# Substitutions in a minibinder against a nuclear transport factor 2 family protein

A histidine in a loop stands out among the largely nonpolar residues of this binding site. It belongs to the target, a nuclear transport factor 2 family protein from Actinomycetota, which was paired with a 94-residue minibinder. All structures and binding effects described here were computed, and none was measured.

Target sequence: MNPRRLTYTSALERWDRDGIVDALSEDVVIHVAVHDGAMPGKDIARFLFGVLAEELGPMHVTDEIMEDHKAVVLFETSIGEHTAQGLNVMTLDPAGAITELTVFFRPLESLQRIADVIGARMAARFGPAPP

Starting binder sequence: SAERDRRVLKPVYERLALFAFASDGLARKAAESGGEERGYLPFYERVAAQARELAEAIEEGEVTTVEEAHEAARRLGSPELERIIRQLDREADQ

Predicted structure:
């Protein structure tokens, strides 16, 4: 029996955006790999994971480590022809919902390509109009 | 009321964080560009910094009412932040 896999991890591996977002608390804060500021809320999470599902290749979870209120998920994916490895560090509330999610990617070239795609989508949706 | 202030300031904080992120991205793109697009760099840097400053003030409890948020945007001299706050303030009544 394997009773402890997070619903988040199962949803992530399927690129199931609704399932990913359902695993998050209403107060979730996301720390993306290339921006120092926090990205709060489930609406931005839905947007980010939607973009990632469109732009990244198949997700393969390689490990999941859980300790009390923390979880770490390691995974492999791709962007275009470039492989990427990443991890999510998560804080869980007592109900098991994710309240904080920190994202890391390697190698640098893949991280930069992901950041460029996310940055372009964010600028188009939430940025100022040119002066 | 305090309840309304919290209901308005939460989405204001969230939108300011998103606006700052997006503005930082536009600044980086402008910095790598030439011509007219590079000329926008100071604008993007300014609005990102202003959005971060106000978002931090809300998060840290220095700004706790909707009126304080409006005043802070005016003190910053940011029509962009004022517009964001007005929109979300108005939407809270719908």
């Amino acid at each position: 029996m394997n009773p402890r896999r997070l619903t988040y991890t199962s949803a992530l591996e399927r690129w199931d955006r609704d399932g990913i977002v359902d695993a998050l608390s209403e107060d979730v804060v996301i720390h993306v790999a290339v921006h120092d500021g926090a990205m709060p809320g489930k609406d931005i999470a839905r947007f980010l994971f939607g973009v990632l599902a469109e732009e990244l290749g198949p997700m393969h979870v390689t490990d999941e480590i859980m300790e009390d209120h923390k979880a770490v998920v390691l995974f492999e994916t791709s962007i275009g022809e470039h492989t990427a490895q990443g991890l999510n560090v998560m804080t869980l509330d007592p109900a098991g919902a994710i309240t904080e999610l920190t994202v890391f990617f390697r190698p640098l070239e893949s991280l930069q390509r992901i950041a460029d795609v996310i940055g372009a989508r964010m600028a188009a949706r939430f940025g100022p109009a040119p002066p | 009321s305090a309840e309304r202030d919290r209901r308005v300031l939460k989405p204001v904080y969230e939108r300011l964080a998103l606006f700052a992120f997006a503005s930082d991205g536009l600044a980086r793109k402008a910095a790598e560009s030439g011509g007219e697009e590079r000329g926008y760099l100071p604008f993007y840097e300014r609005v990102a910094a202003q959005a971060r400053e106000l978002a931090e003030a809300i998060e840290e409890g220095e700004v706790t009412t909707v009126e304080e948020a409006h005043e802070a945007a005016r003190r910053l001299g940011s029509p962009e932040l004022e517009r964001i706050i007005r929109q979300l303030d108005r939407e809270a009544d719908q």

In the starting model, binder helix 1 lay across the target loop bearing H35 and P40 and the target helix bearing M122 and F126. Binder helix 2 met the target's proline-rich tail, P128 to P131. Each mutant was compared with the working design, the best binder up to that point. All substitutions were in the binder.

## 1. F21E and L26F

On helix 1, F21 lay against target V32, H35, M39, I118 and M122, while L26 touched target A123 and P128. For binding, F21E with L26F was predicted to be very harmful. The mutant could not be placed reliably on the target. Burying a carboxylate among nonpolar residues was a likely cost, although L26F may have contributed.

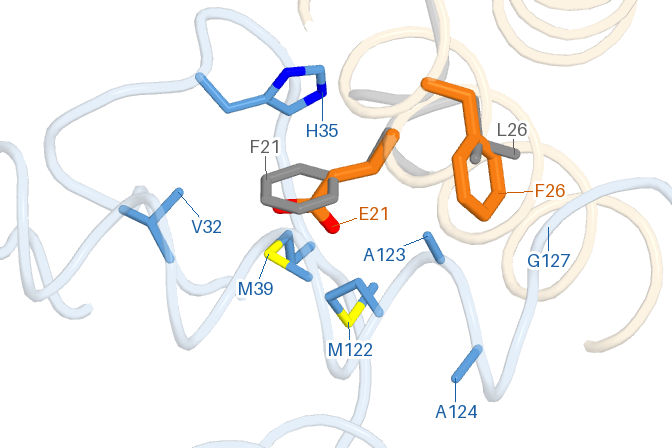
F21E and L26F overlaid on the earlier pose near target H35, M39, M122 and A123, with old side chains gray, new ones orange and target residues blue. Dashes in these pictures mark polar contacts in a single prediction; the description keeps to bonds found in a majority of the models.

## 2. G25Y

G25, on helix 1, had no consistent target contact. Carrying G25Y, the binder had a much weaker predicted interaction than the working design. No dependable pose emerged, perhaps because this binder could not accommodate a large ring where there had been no side chain.

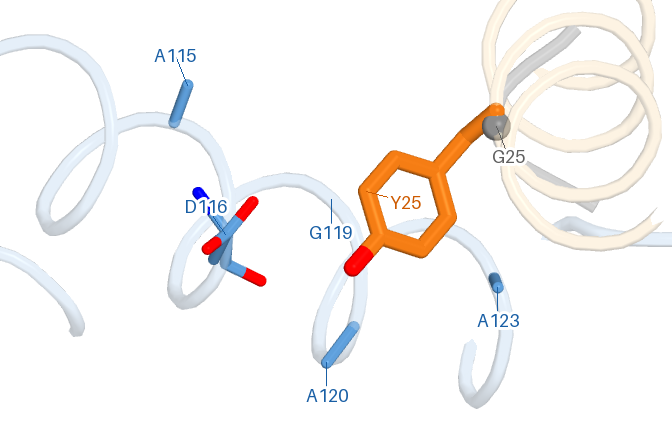
G25Y overlaid on the earlier pose near target G119, A120 and A123.

## 3. L18A

L18A shortened a helix 1 side chain that touched target I44, M122 and F126. Predicted binding fell sharply. The complex became uncertain, suggesting that the starting design relied on the leucine's nonpolar packing.

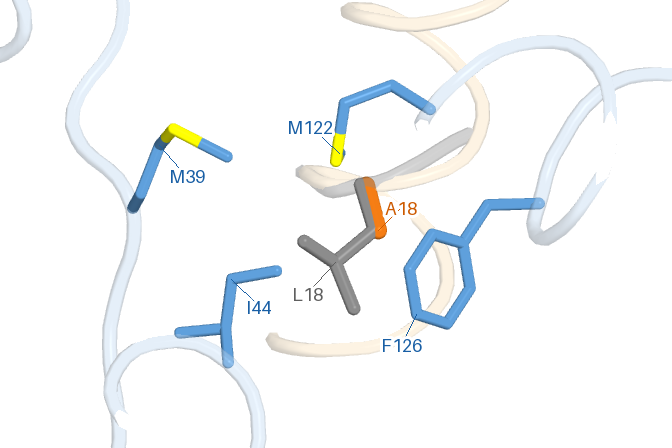
L18A overlaid on the earlier pose near target I44, M122 and F126.

## 4. A20Y and Y40L

A20, on helix 1, made no lasting contact, while Y40, on helix 2, rested on target P130 and P131. A20Y with Y40L was predicted to benefit binding, and this mutant became the working design.

Y20 packed against target H35 and G37 and hydrogen-bonded to D36, while L40 kept only P131. Binder A22 and D24 gained contacts with target M122 and H35, respectively, and binder E14 lost target P40. Tyrosine's ring and hydroxyl plausibly suited the partly polar loop, but neither substitution was tested alone.

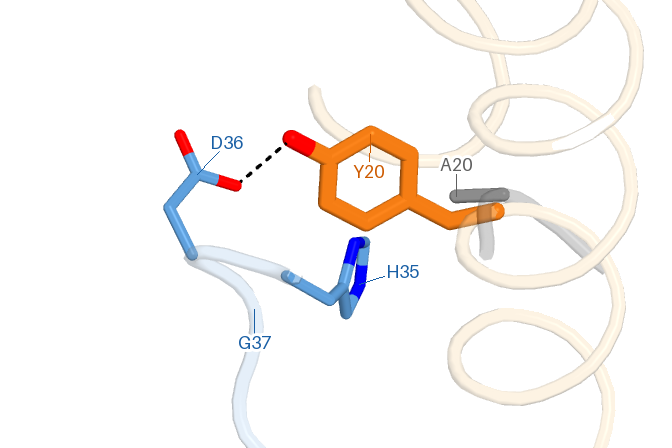
A20Y with target H35, D36 and G37.

## 5. G25Y

G25Y was next made in the binder bearing Y20 and L40, where the glycine still lacked a steady partner. The modelled interaction was far weaker than that of the working design. Again there was no reliable pose, so those substitutions apparently did not help accommodate the ring.

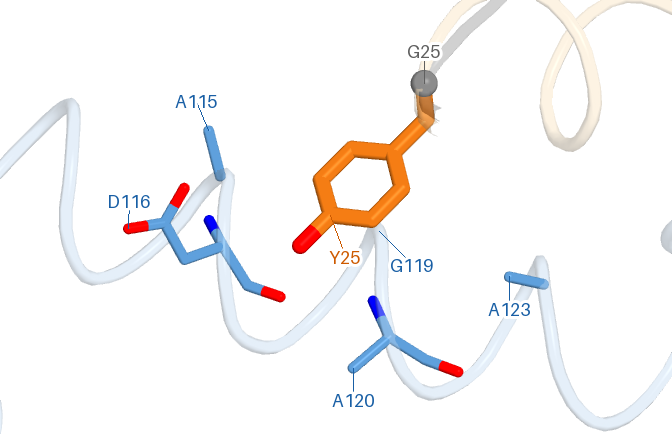
G25Y overlaid on the earlier pose near target D116, G119 and A120.

## 6. R28I

R28I replaced a helix 1 arginine that only grazed target V34. Predicted binding went down. I28 made no regular contact, and binder Y20 lost target G37. The shorter, branched side chain may have served this edge of the interface less well, though the contact changes were modest.

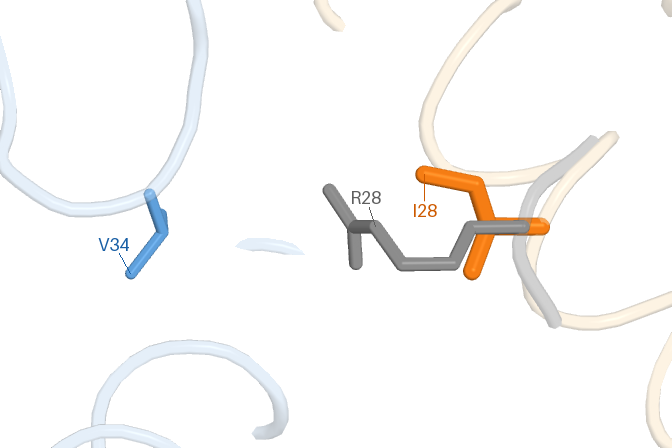
R28I with target V34.

## 7. K10R and L40F

K10, on helix 1, had no steady partner, and L40 touched target P131. K10R with L40F was computed to harm binding. R10 brushed target P40, and F40 reached both P130 and P131. These added contacts did not explain the decline.

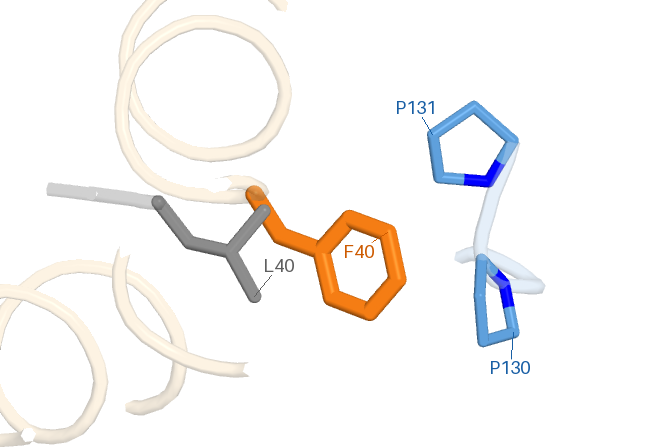
L40F with target P130 and P131.

## 8. K10D and F43L

K10D reversed the charge of the same lysine, while F43L replaced a helix 2 ring lying on target P128 and P131. With both, the binder was expected to interact far more weakly than the working design. Its position was unresolved. Aromatic rings stack well on prolines, so losing F43 was a plausible cause, although the charge reversal could also have mattered.

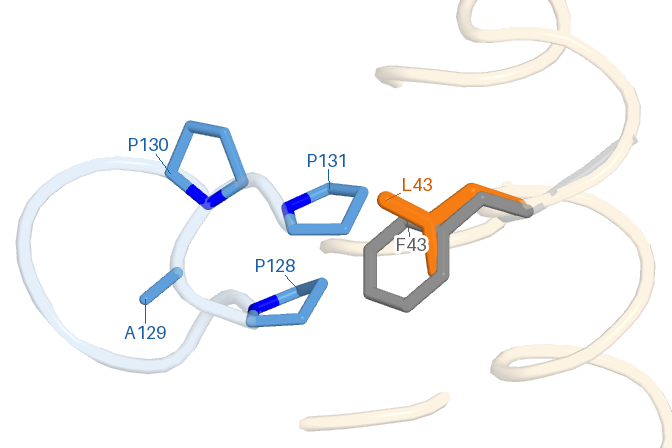
F43L overlaid on the earlier pose near target P128 to P131.

## 9. D24E and G25Y

On helix 1, D24 packed against and hydrogen-bonded to target H35, while its neighbour G25 had no regular partner. With D24E and G25Y together, predicted binding rose, and both were carried forward.

E24 preserved the H35 interactions, and Y25 lay over target G119, A120 and A123, small residues that leave room for a ring. Binder K29 gained a salt bridge to target D116, although Y20 lost its bond to target D36 and F21 lost target V32.

This mutant differed from mutant 5 only by D24E, so the tyrosine's effect depended on its neighbour. The longer glutamate may have held H35 while letting the ring settle.

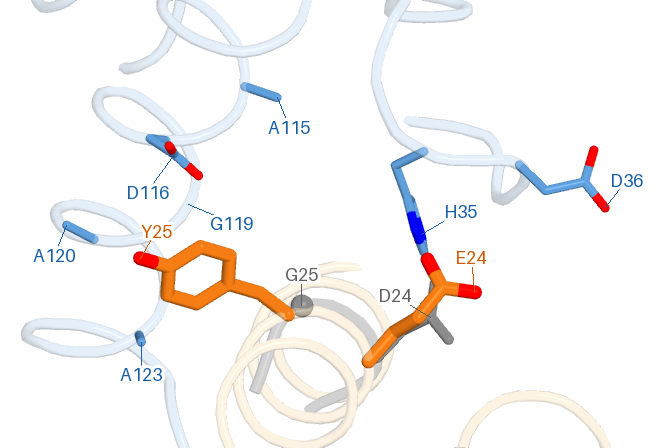
D24E and G25Y with target H35, G119, A120 and A123.

## 10. F43W

F43W enlarged the ring resting on target P128 and P131. For predicted binding, it was essentially inconsequential, and F43 was retained. W43 touched the same prolines, while binder V47 lost P128. Either aromatic side chain seemed adequate.

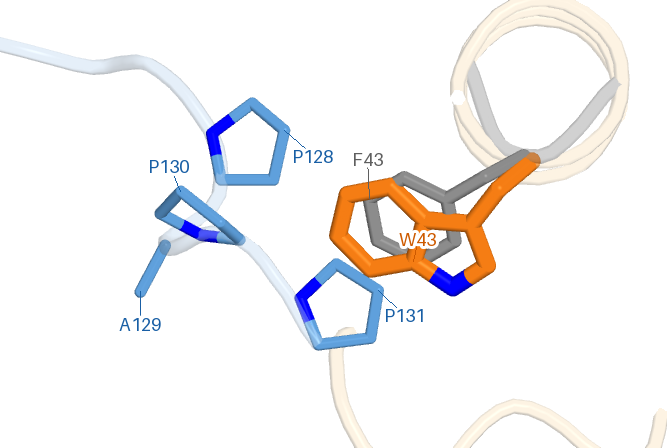
F43W with target P128 to P131.

## 11. F21R and A22M

F21 now contacted target V34, H35, M39, I118 and M122, and its helix 1 neighbour A22 touched M122. Carrying F21R and A22M, the binder had a weaker predicted interaction than the working design.

R21 touched only target H35 and G37, while M22 spread over M122, A123, F126 and G127. Binder Y13 and A17 lost target P40, and binder R15 approached the similarly charged target R125. The methionine's added packing probably could not offset the lost phenylalanine contacts, though the substitutions were not separated.

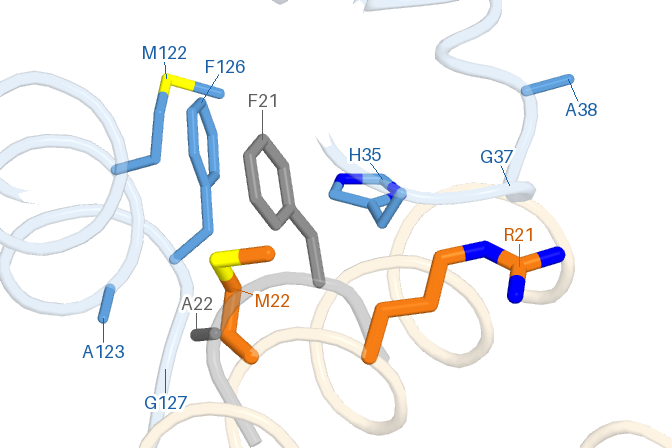
F21R and A22M with target H35, G37, M122 and F126.

## 12. V47L

V47L lengthened a helix 2 side chain touching target P128. Predicted binding dropped steeply, and no convincing complex formed. The fit around the proline may have been too close for leucine.

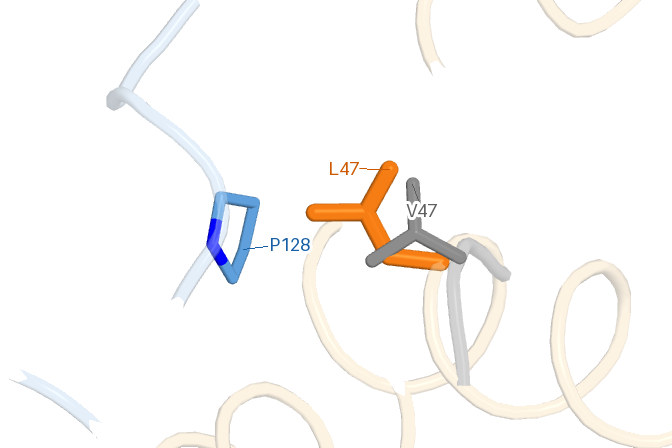
V47L overlaid on the earlier pose near target P128.

## 13. L40V

L40V shortened the side chain that met target P131. It was predicted to be highly detrimental to binding, leaving the pose uncertain. Valine perhaps lacked the reach of tyrosine, leucine and phenylalanine, and it also favors helices less.

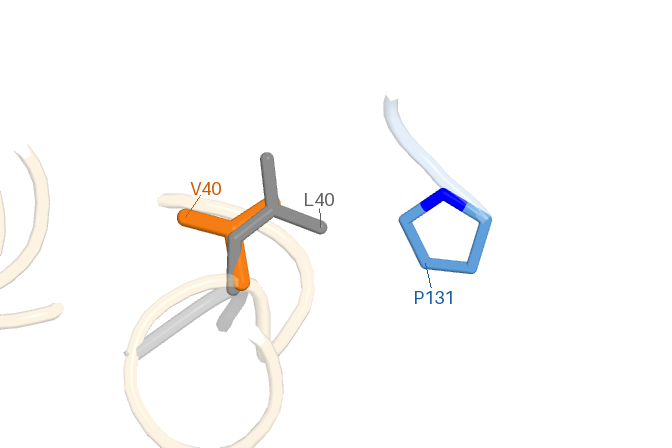
L40V overlaid on the earlier pose near target P131.

## 14. F19M

F19, on helix 1, lay against target G127 and P128. With F19M, the computed interaction was much weaker than that of the working design. No trustworthy placement was found, suggesting that a flexible chain could not replace the flat ring.

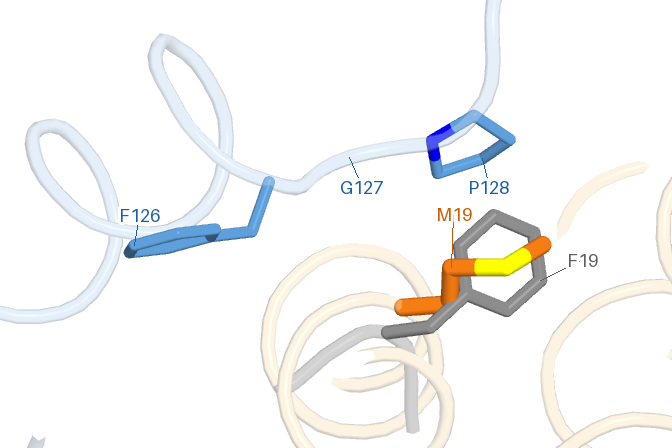
F19M overlaid on the earlier pose near target F126, G127 and P128.

## 15. S23F

S23F enlarged a small helix 1 residue touching target P128. Predicted binding declined greatly. The binder adopted a different pose, with F23 against target I65 and V72, probably because the ring did not fit the original interface.

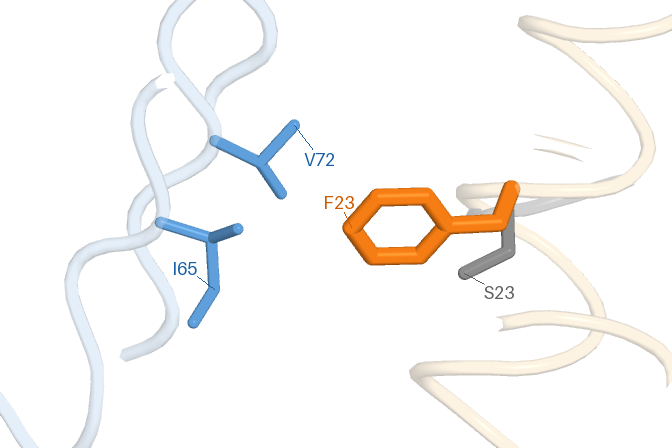
S23F with target I65 and V72, the earlier binder overlaid on the mutant's pose.

## 16. Y44V

Y44, on helix 2, also rested on target P128. Y44V was predicted to damage binding severely, and the mutant had no well-defined pose. The small, branched valine presumably could not cover the proline as the ring had.

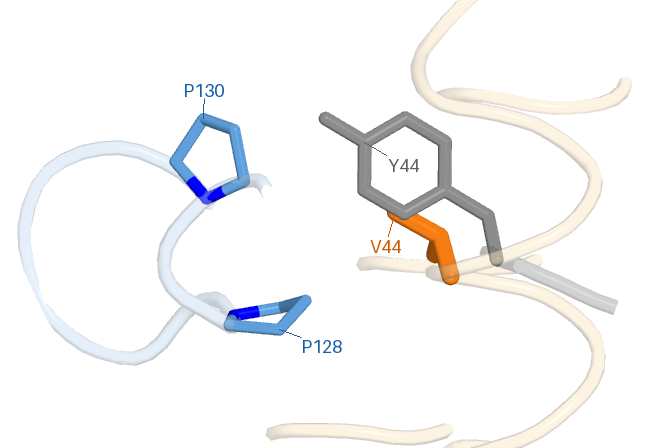
Y44V overlaid on the earlier pose near target P128 and P130.

## 17. L18A

L18A was made in the current working design, where the leucine still touched target I44, M122 and F126. The predicted interaction was stronger, and this mutant became the working design.

A18 kept I44 and F126. Binder K10 gained a salt bridge to target D27, F21 regained target V32, and A22 moved from target M122 to A123. The contrast with mutant 3 suggested that, once the intervening substitutions supported the interface, a smaller side chain let helix 1 settle more favorably.

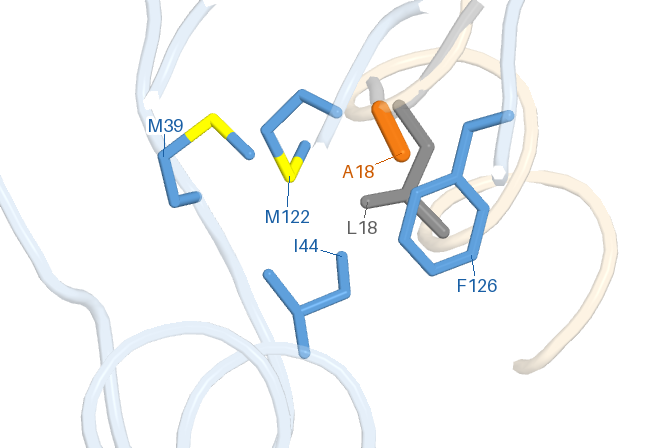
L18A with target M39, I44, M122 and F126.

## 18. E24D and Y25G

E24D and Y25G restored the starting residues where E24 had hydrogen-bonded to target H35 and Y25 had covered target G119, A120 and A123. Predicted binding moved downward. D24 lost the bond but stayed near the negatively charged target D36, G25 made no steady contact, and binder A22 lost target A123. The E24 and Y25 pair thus appeared to remain useful alongside A18.

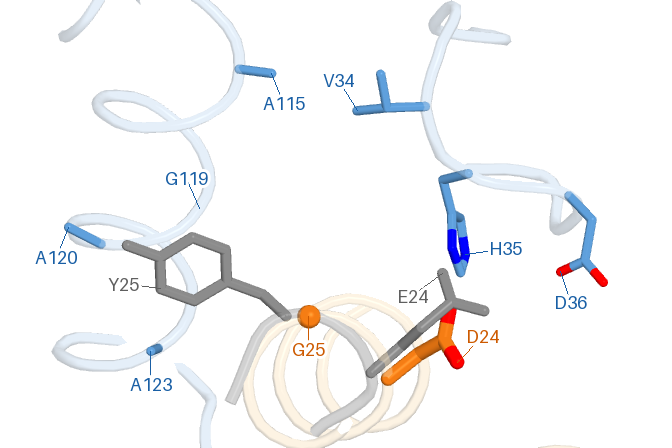
E24D and Y25G with target H35, D36, G119, A120 and A123.

## 19. Y20K and S23P

In the working design, Y20 touched target H35 and again hydrogen-bonded to D36, while S23 skimmed target P128. Y20K with S23P was predicted to be very harmful to binding.

K20 instead touched target G37 and bonded to the A38 backbone. P23 had no stable contact, and binder A22 and L26 lost target A123 and P128, respectively. Proline may have distorted helix 1, but its effect could not be separated from the loss of tyrosine.

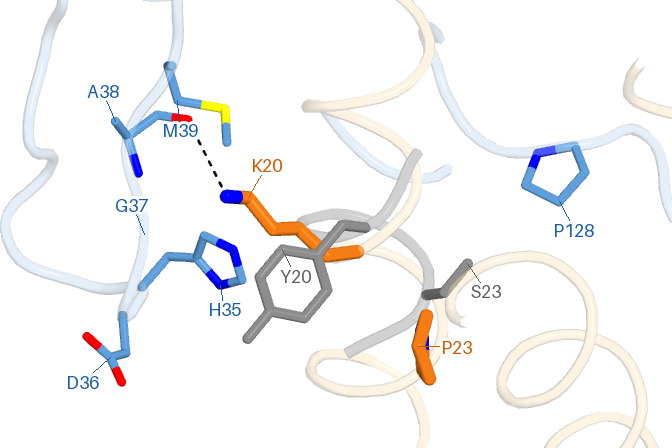
Y20K and S23P with target H35, D36, G37, A38 and P128.

## The final design and the target's preferences

The best design was mutant 17, carrying L18A, A20Y, D24E, G25Y and Y40L. Its predicted binding was far better than that of the start, and its interface was modelled with confidence.

Final binder sequence: SAERDRRVLKPVYERLAAFYFASEYLARKAAESGGEERGLLPFYERVAAQARELAEAIEEGEVTTVEEAHEAARRLGSPELERIIRQLDREADQ

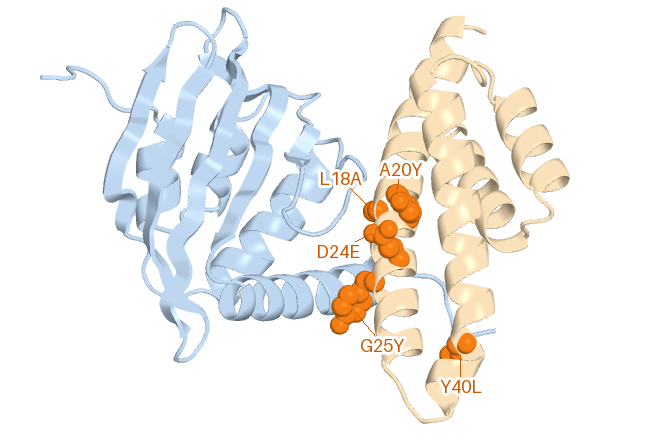
The whole final complex, with the target pale blue, the binder pale orange and side chains that differ from the start as orange spheres.

The predictions favored an aromatic face on binder helix 1: F21 in the largely nonpolar patch around target M39, I118 and M122, Y20 beside target H35 and D36, and Y25 over target G119, A120 and A123. Context mattered, since Y25 was favored only with E24, which hydrogen-bonded to target H35, and A18 only after the other substitutions were in place.

Along the target's proline-rich tail, the models favored rings at binder positions 19, 43 and 44, with leucine at 40 and valine at 47. They disfavored a bulky ring at 23, isoleucine at 28, valine at 40 or 44, and even the conservative F19M and V47L. Charge at 21, lysine at 20 and proline at 23 also appeared best avoided, although each was tested only alongside another substitution.